Mutating a helical minibinder against a DUF177 domain-containing protein

Target, from a Flavobacteriales bacterium (possibly one domain of the protein): MDVLKPYRIPFRGLKEGIHQFEFRLDGAFFEEFENEELIDSSFSIDLELDKKPTFLELRFDFEGEFKTECDRCMEDLTLPIEGSRDLIAKENGDMDDEDIICIGMNDTEVDLSRVFYEAIVIALPLKRAHEESDCDPEVLNDLDTYSRSDSEEMDPRWEALKKLK

Starting binder, 64 residues: SEIRELWRIRRDIDMIIKILKEINEEEPSEYVKEMIRRAKKLFDTVLNMIRIAKAMEEMRKLQQ

Structure prediction before any mutation:
Amino acid sequence: MDVLKPYRIPFRGLKEGIHQFEFRLDGAFFEEFENEELIDSSFSIDLELDKKPTFLELRFDFEGEFKTECDRCMEDLTLPIEGSRDLIAKENGDMDDEDIICIGMNDTEVDLSRVFYEAIVIALPLKRAHEESDCDPEVLNDLDTYSRSDSEEMDPRWEALKKLK
Amino acid sequence: SEIRELWRIRRDIDMIIKILKEINEEEPSEYVKEMIRRAKKLFDTVLNMIRIAKAMEEMRKLQQ
Repeated sequence: MDVLKPYRIPFRGLKEGIHQFEFRLDGAFFEEFENEELIDSSFSIDLELDKKPTFLELRFDFEGEFKTECDRCMEDLTLPIEGSRDLIAKENGDMDDEDIICIGMNDTEVDLSRVFYEAIVIALPLKRAHEESDCDPEVLNDLDTYSRSDSEEMDPRWEALKKLK
Repeated sequence: SEIRELWRIRRDIDMIIKILKEINEEEPSEYVKEMIRRAKKLFDTVLNMIRIAKAMEEMRKLQQ
């Protein structure tokens, strides 16, 4: 079964003007991209496709929950994720432009699966941690109290780590 | 810009993956499948570099 088939939009038969599409991304989707980090996460996407005579305007909003582990305490963490993208799909587009999807002359579909995946990954936060007060103090204390045994020589950065609890 | 260069690299890897998938559909091969796997890892690495660069750019703007 082609899990990514729903994310390919046949556009040649569409009338000019605005068309609305909804998508859901879950573990099966992220598994196709071999992304284990996102397997337990899910997202909803609302897409507006505006078919113009020679190109497609694509506007989508996404929202969902990123389920991961806190980088400080290793407990479960759920982060709300949302964002939007504006893109143009056209022939002979600028391949260096992040906002352009190049479509071939004979293409009858535009494949949005990779575009959706990219938007989600790029929207993920750098910091993946609970607010400091939300982490289990006992777990943080155990991690800080037992110094790392690998050749760790200590310095002021270790004190900064303790303050993250 | 570095972000623009990363998007260019990202696009090139994506194109390579698409070509490799077409080759594998015509004549399945364990070697081509492994090449696809490696290219997908590279793809994600570059995508993460873009994520980091955009986040750092946002932090710089907030400090102004």

The site combines a hydrophobic stretch, target Y117, V121, I122, L124 and L126, with charged residues including E34, D96, E98, R114 and E118. Binder helix 1 presents W7 and several arginines to the region of D96, E98 and E118. Helix 2 meets the hydrophobic stretch through F43, L47, I50, R51, K54 and A55.

All structures and outcomes are computed rather than measured, with each mutation's effect inferred from how a prediction rates the interface. Each trial is made from, and compared with, the working design, the best sequence so far.

Trial 1, D14W, is predicted to be beneficial. Binder position 14 gives up its salt bridge to target R114 but stays against that side chain, while binder W7 loses contact with target E118. An indole ring offers arginine a broad surface, which may outweigh the lost charge pair. W14 enters the working design.

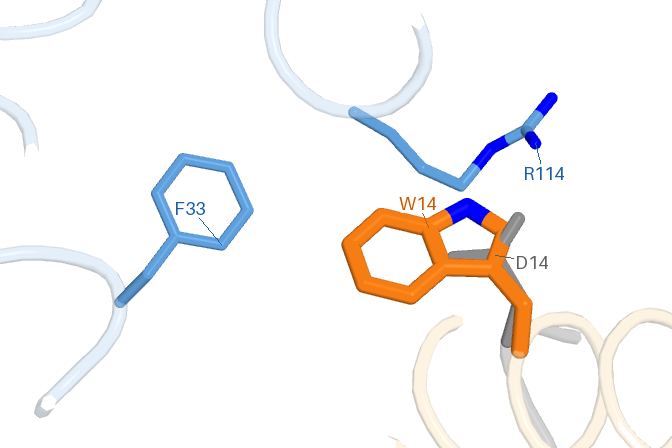
D14W beside target F33 and R114, with the old side chain gray, the new one orange and target residues blue. Each close-up shows one of several predicted models, with close polar atoms joined by dashes; some don't hold up in repeat predictions, and the text doesn't count them.

In trial 2, R37Q/K40I, the modelled interface deteriorates sharply. Binder K40 had formed a salt bridge with target E34, and R37 had grazed the same residue. The variant cannot be placed reliably, so its contacts are unknown, but removing two positive charges beside an acidic loop is a plausible cause. The pair is dropped.

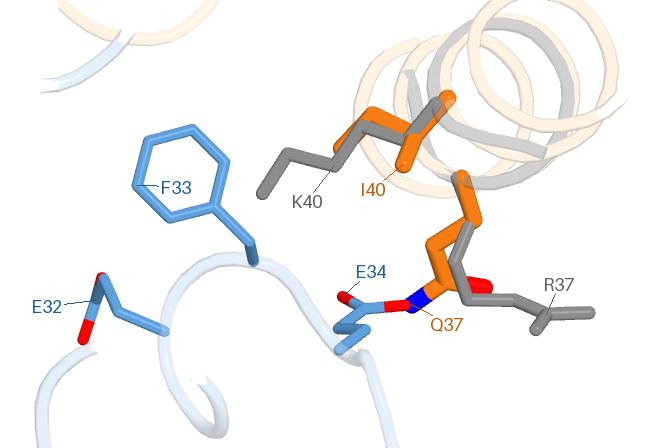
R37Q/K40I, overlaid on the earlier design's pose, with target E32, F33 and E34.

Trial 3, D44G/A55K, is predicted to stabilize the complex greatly. G44 lacks the aspartate's hydrogen bond to target Y117, and K55 meets target L126 as the alanine did. Elsewhere, binder R37 settles against target E34, K40 switches its salt bridge from E34 to E32, and K41 pairs with E36. A more positive helix may suit this acidic target, though neither mutation can be credited alone. Both are kept.

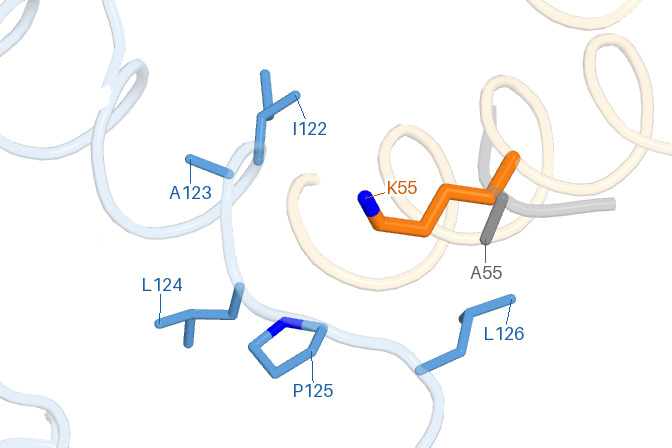
A55K with target I122, A123, L124, P125 and L126.

With trial 4, F43M/R51M, the modelled interface improves. M43 only brushes target Y117, where the phenylalanine lay against R114, Y117 and E118. M51 retains contact with target I122, giving up the arginine's contact with L124 and hydrogen bond to the V121 backbone, but also removing a positive charge near target R128. Binder W14 gains contact with target Y117 and a hydrogen bond to E118, and binder K55 bonds to the L124 backbone. Reduced repulsion and these new contacts may both contribute. Both mutations carry forward.

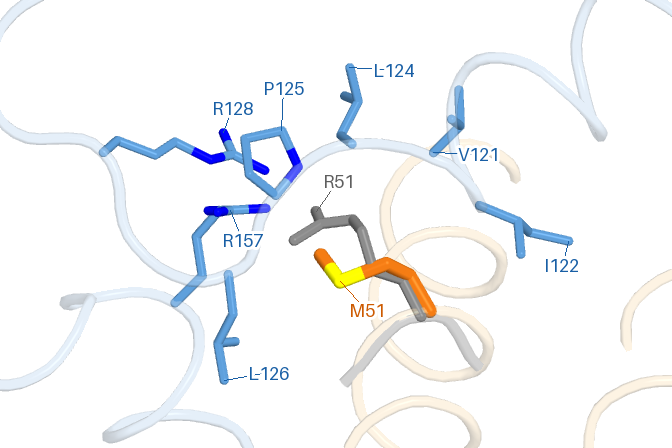
R51M among target V121, I122, L124 and R128.

Trial 5, R4K/R8F, is predicted to be neutral. Binder position 4 shifts a glancing contact from target D94 to D96. F8 still rests against D96 without the arginine's salt bridge, suggesting that this charge pair is dispensable. The working design is unchanged.

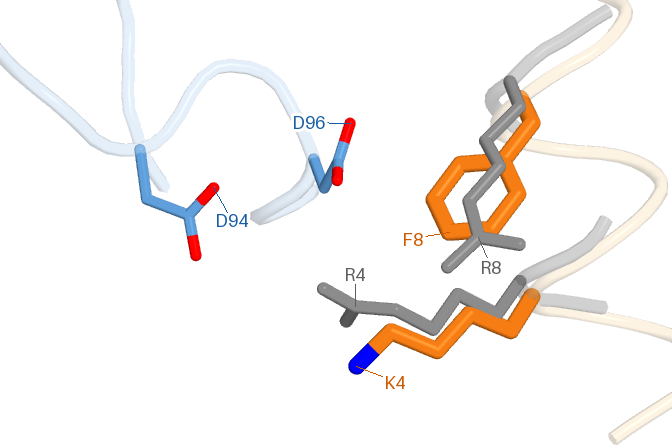
R4K/R8F near target D94 and D96.

Trial 6, I3L, leaves the modelled interface about as it was. The isoleucine only skims target E98 and the leucine has no consistent partner, so little appears to depend on this position. I3 stays.

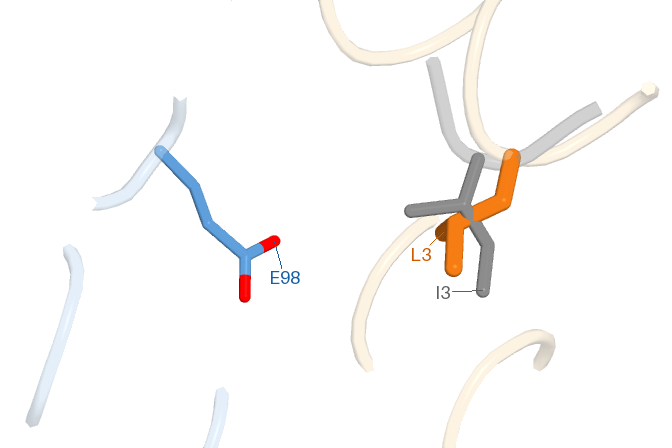
I3L with target E98.

For trial 7, G44A/K55R, the predicted effect is neutral. A44 lightly touches target N35 and Y117. R55 keeps the hydrogen bond to the target L124 backbone and adds others to the backbone of I122 and A123. Binder K41 gains a salt bridge to target E34, while binder R8 loses its packing against D96. The extra polar contacts bring no net gain, and neither mutation is kept.

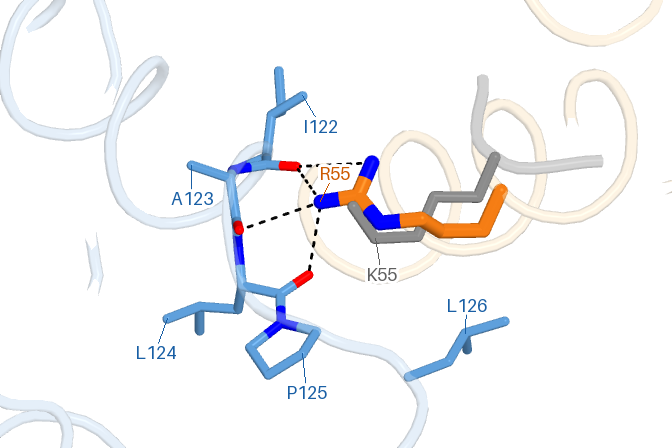
K55R alongside target I122 through L126.

Trial 8, R10H/I50D, is predicted to be strongly deleterious. Binder R10 had paired with target E118, and I50 had lain against target I122. The variant has no dependable placement. Losing the salt bridge, putting a carboxylate against a hydrophobic side chain, or both could be responsible. The pair is discarded.

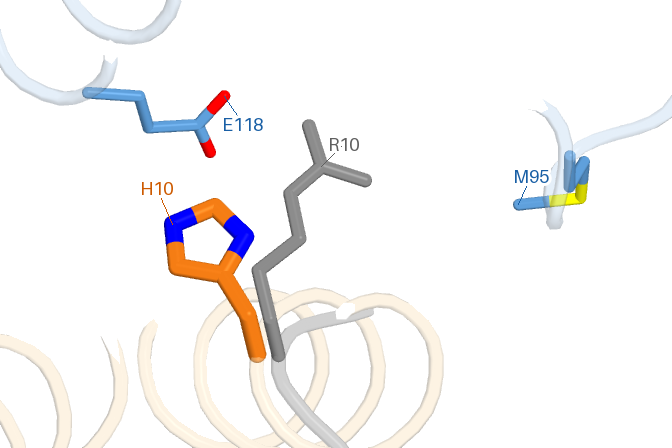
R10H, overlaid on the earlier design's pose, with target M95 and E118.

Trial 9, E2K, makes no appreciable predicted difference. Neither side chain holds a contact with the target, which probably explains why reversing the charge is tolerated. E2 remains.

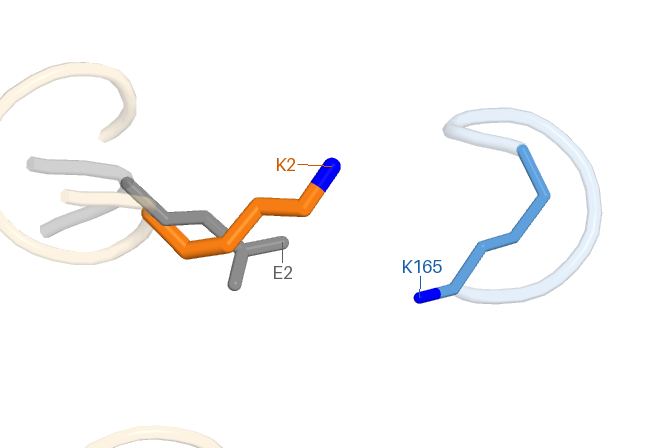
E2K with target K165.

Trial 10, L47F/K55Y, is predicted to destabilize the complex severely. Binder L47 had nestled among target Y117, E118 and V121, while K55 had engaged the loop from L124 to L126. No reliable arrangement emerges for the variant. Either aromatic ring may be too bulky for its place, but the two effects cannot be separated. Neither is adopted.

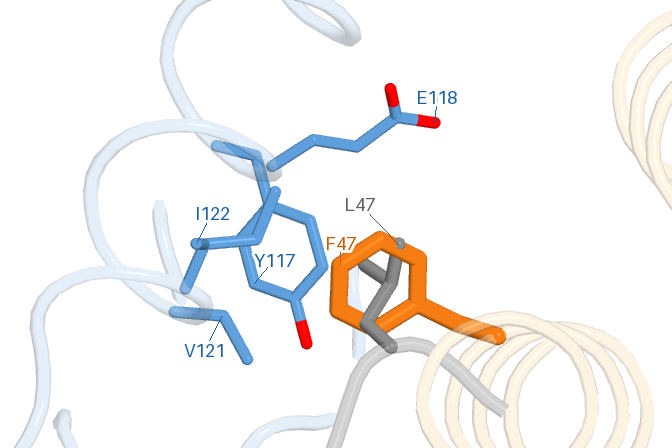
L47F with target Y117, E118, V121 and I122.

Trial 11, R37Y/I50N, is neutral in the prediction. Y37 keeps the contact with target E34, and N50 the contact with I122. Helix 1 adjusts, with binder R4 and W7 gaining hydrogen bonds to the target backbone and R10 a salt bridge to E98. Losses include W7's contact with target I122 and K41's salt bridge to E36, so the changes may cancel. The working design stands.

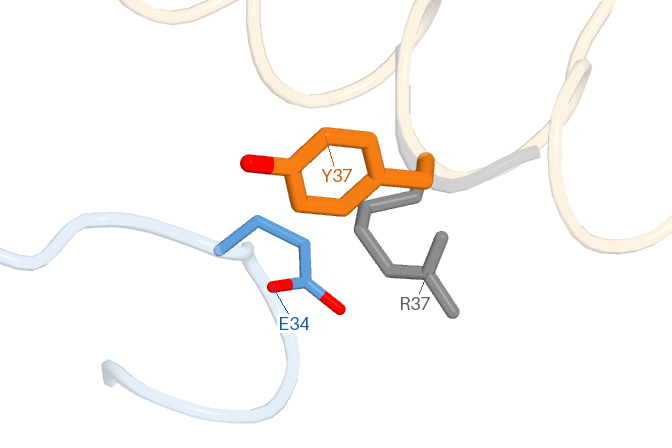
R37Y beside target E34.

In trial 12, L47I/I52T, the modelled interface deteriorates. I47 retains the leucine's partners and adds target I122, whereas T52 loses the isoleucine's contact with target L161 and only grazes L126. That lost hydrophobic contact may be the cost, although a beta-branched residue at 47 could also suit the helix less well. Both are dropped.

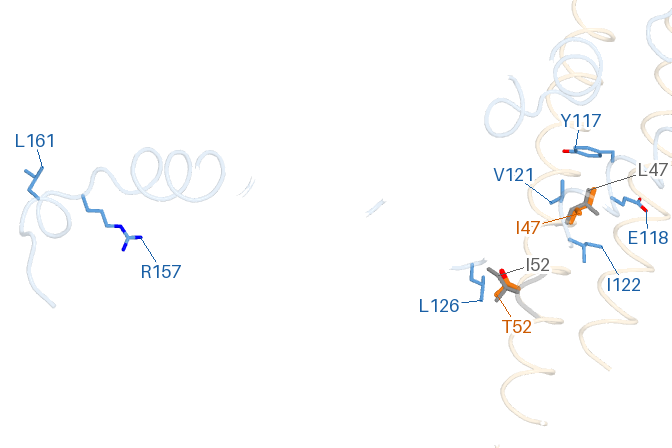
L47I/I52T with target Y117, V121, I122, L126 and L161.

Trial 13, R8M/M56E, is predicted to be neutral. M8 stays against target D96 without a salt bridge, and binder R11 gains packing there. E56 loses the methionine's contact with target W158. Neither lost interaction appears essential, and the pair is not carried forward.

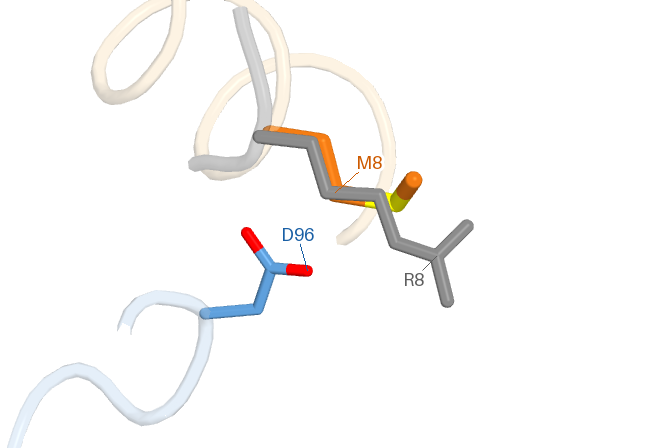
R8M beside target D96.

Trial 14, M51F/K55G, makes the modelled interface deteriorate markedly. F51 reaches target L126 and R157 as well as I122, and binder N48 also meets R157. G55, however, loses all the lysine's contacts with the target loop. The added packing may fail to replace that grip, and glycine may also loosen the helix, but the phenylalanine could share the blame. M51 and K55 stay.

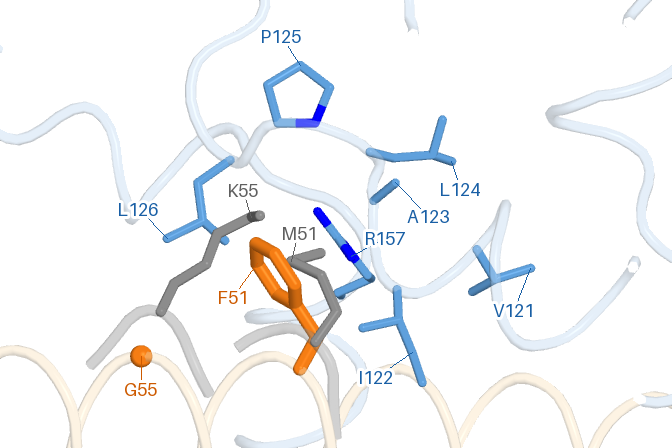
M51F/K55G with target V121 through L126 and R157.

Trial 15, R37K/I50L, leaves predicted stability essentially unchanged. These conservative replacements preserve the respective contacts with target E34 and I122, and binder K55 adds a hydrogen bond to the I122 backbone. Neither is taken up.

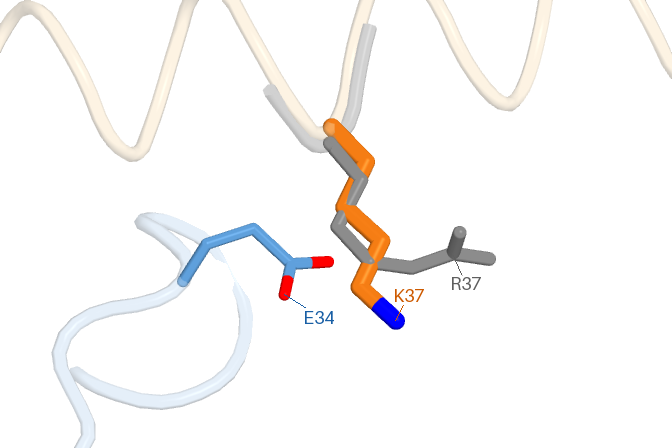
R37K beside target E34.

Trial 16, M51Q, is predicted to be deleterious. Q51 keeps contact with target I122, reaches L126 and hydrogen-bonds to the L124 backbone. Binder K55 meanwhile loses its own bond to L124 and its contact with P125. The glutamine appears to compete with the lysine for the loop, whereas methionine leaves that backbone available. M51 is retained.

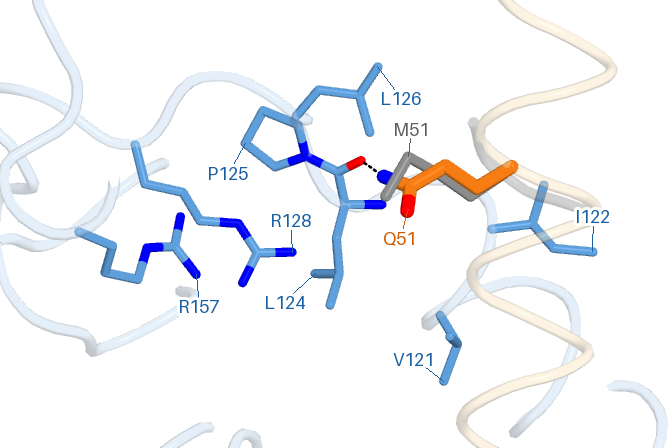
M51Q with target I122, L124, P125 and L126.

Trial 17, R10I/R11K, is predicted to destabilize the complex greatly. I10 cannot form the salt bridge to target E118, and K11, though still positive and against M95, loses the one to D96. Binder W7 gains contact with E118, but W14 parts from target Y117 and K54 loses its salt bridge to E98. The arginines may together help position both helices, and they are kept.

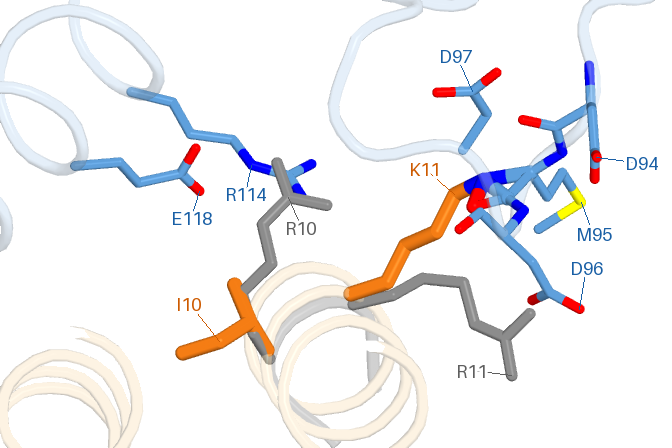
R10I/R11K with target M95, D96, R114 and E118.

The best design overall is the working design from trial 4, carrying D14W/F43M/D44G/R51M/A55K. Its interface is confidently modelled and predicted to be far better than that of the starting binder.

Final sequence: SEIRELWRIRRDIWMIIKILKEINEEEPSEYVKEMIRRAKKLMGTVLNMIMIAKKMEEMRKLQQ

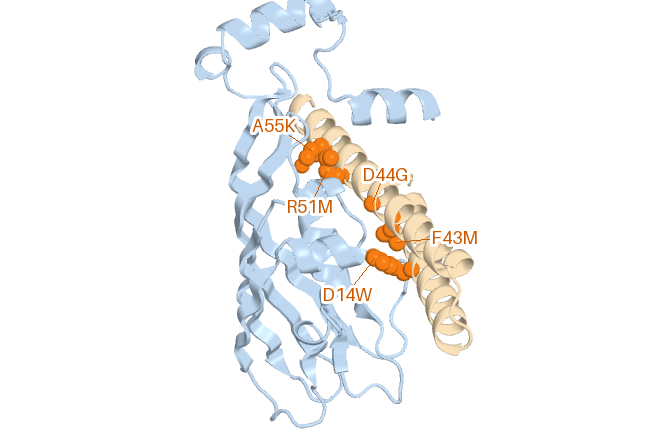
The whole final complex, with the target pale blue, the binder pale orange and side chains that differ from the start as orange spheres.

The predictions favor a hydrophobic center flanked by positive side chains. In the center, binder L47 meets target Y117, E118 and V121, while I50 and M51 cover I122 and I52 reaches L161. Methionine is preferred to glutamine at 51, and position 50 accepts leucine or asparagine in the pairs tested. At 55, lysine or arginine can hydrogen-bond to the target backbone at L124, and a small residue is accommodated at 44. On helix 1, tryptophan is favored over aspartate at 14, where it lies against target F33, R114 and Y117.

Around this center, the favored design pairs binder R10 with target E118, R11 with D96 and K40 with E32. Binder W7, K41 and K54 also make contacts but were never varied, while positions 2, 3, 4, 8, 37 and 56 tolerate change. The predictions argue against removing both positive charges at 37 and 40, replacing the arginines at 10 and 11 together, or combining L47I with I52T. Aspartate at 50, aromatic rings at 47, 51 or 55, and glycine at 55 also merit caution, though each was tested only alongside another mutation.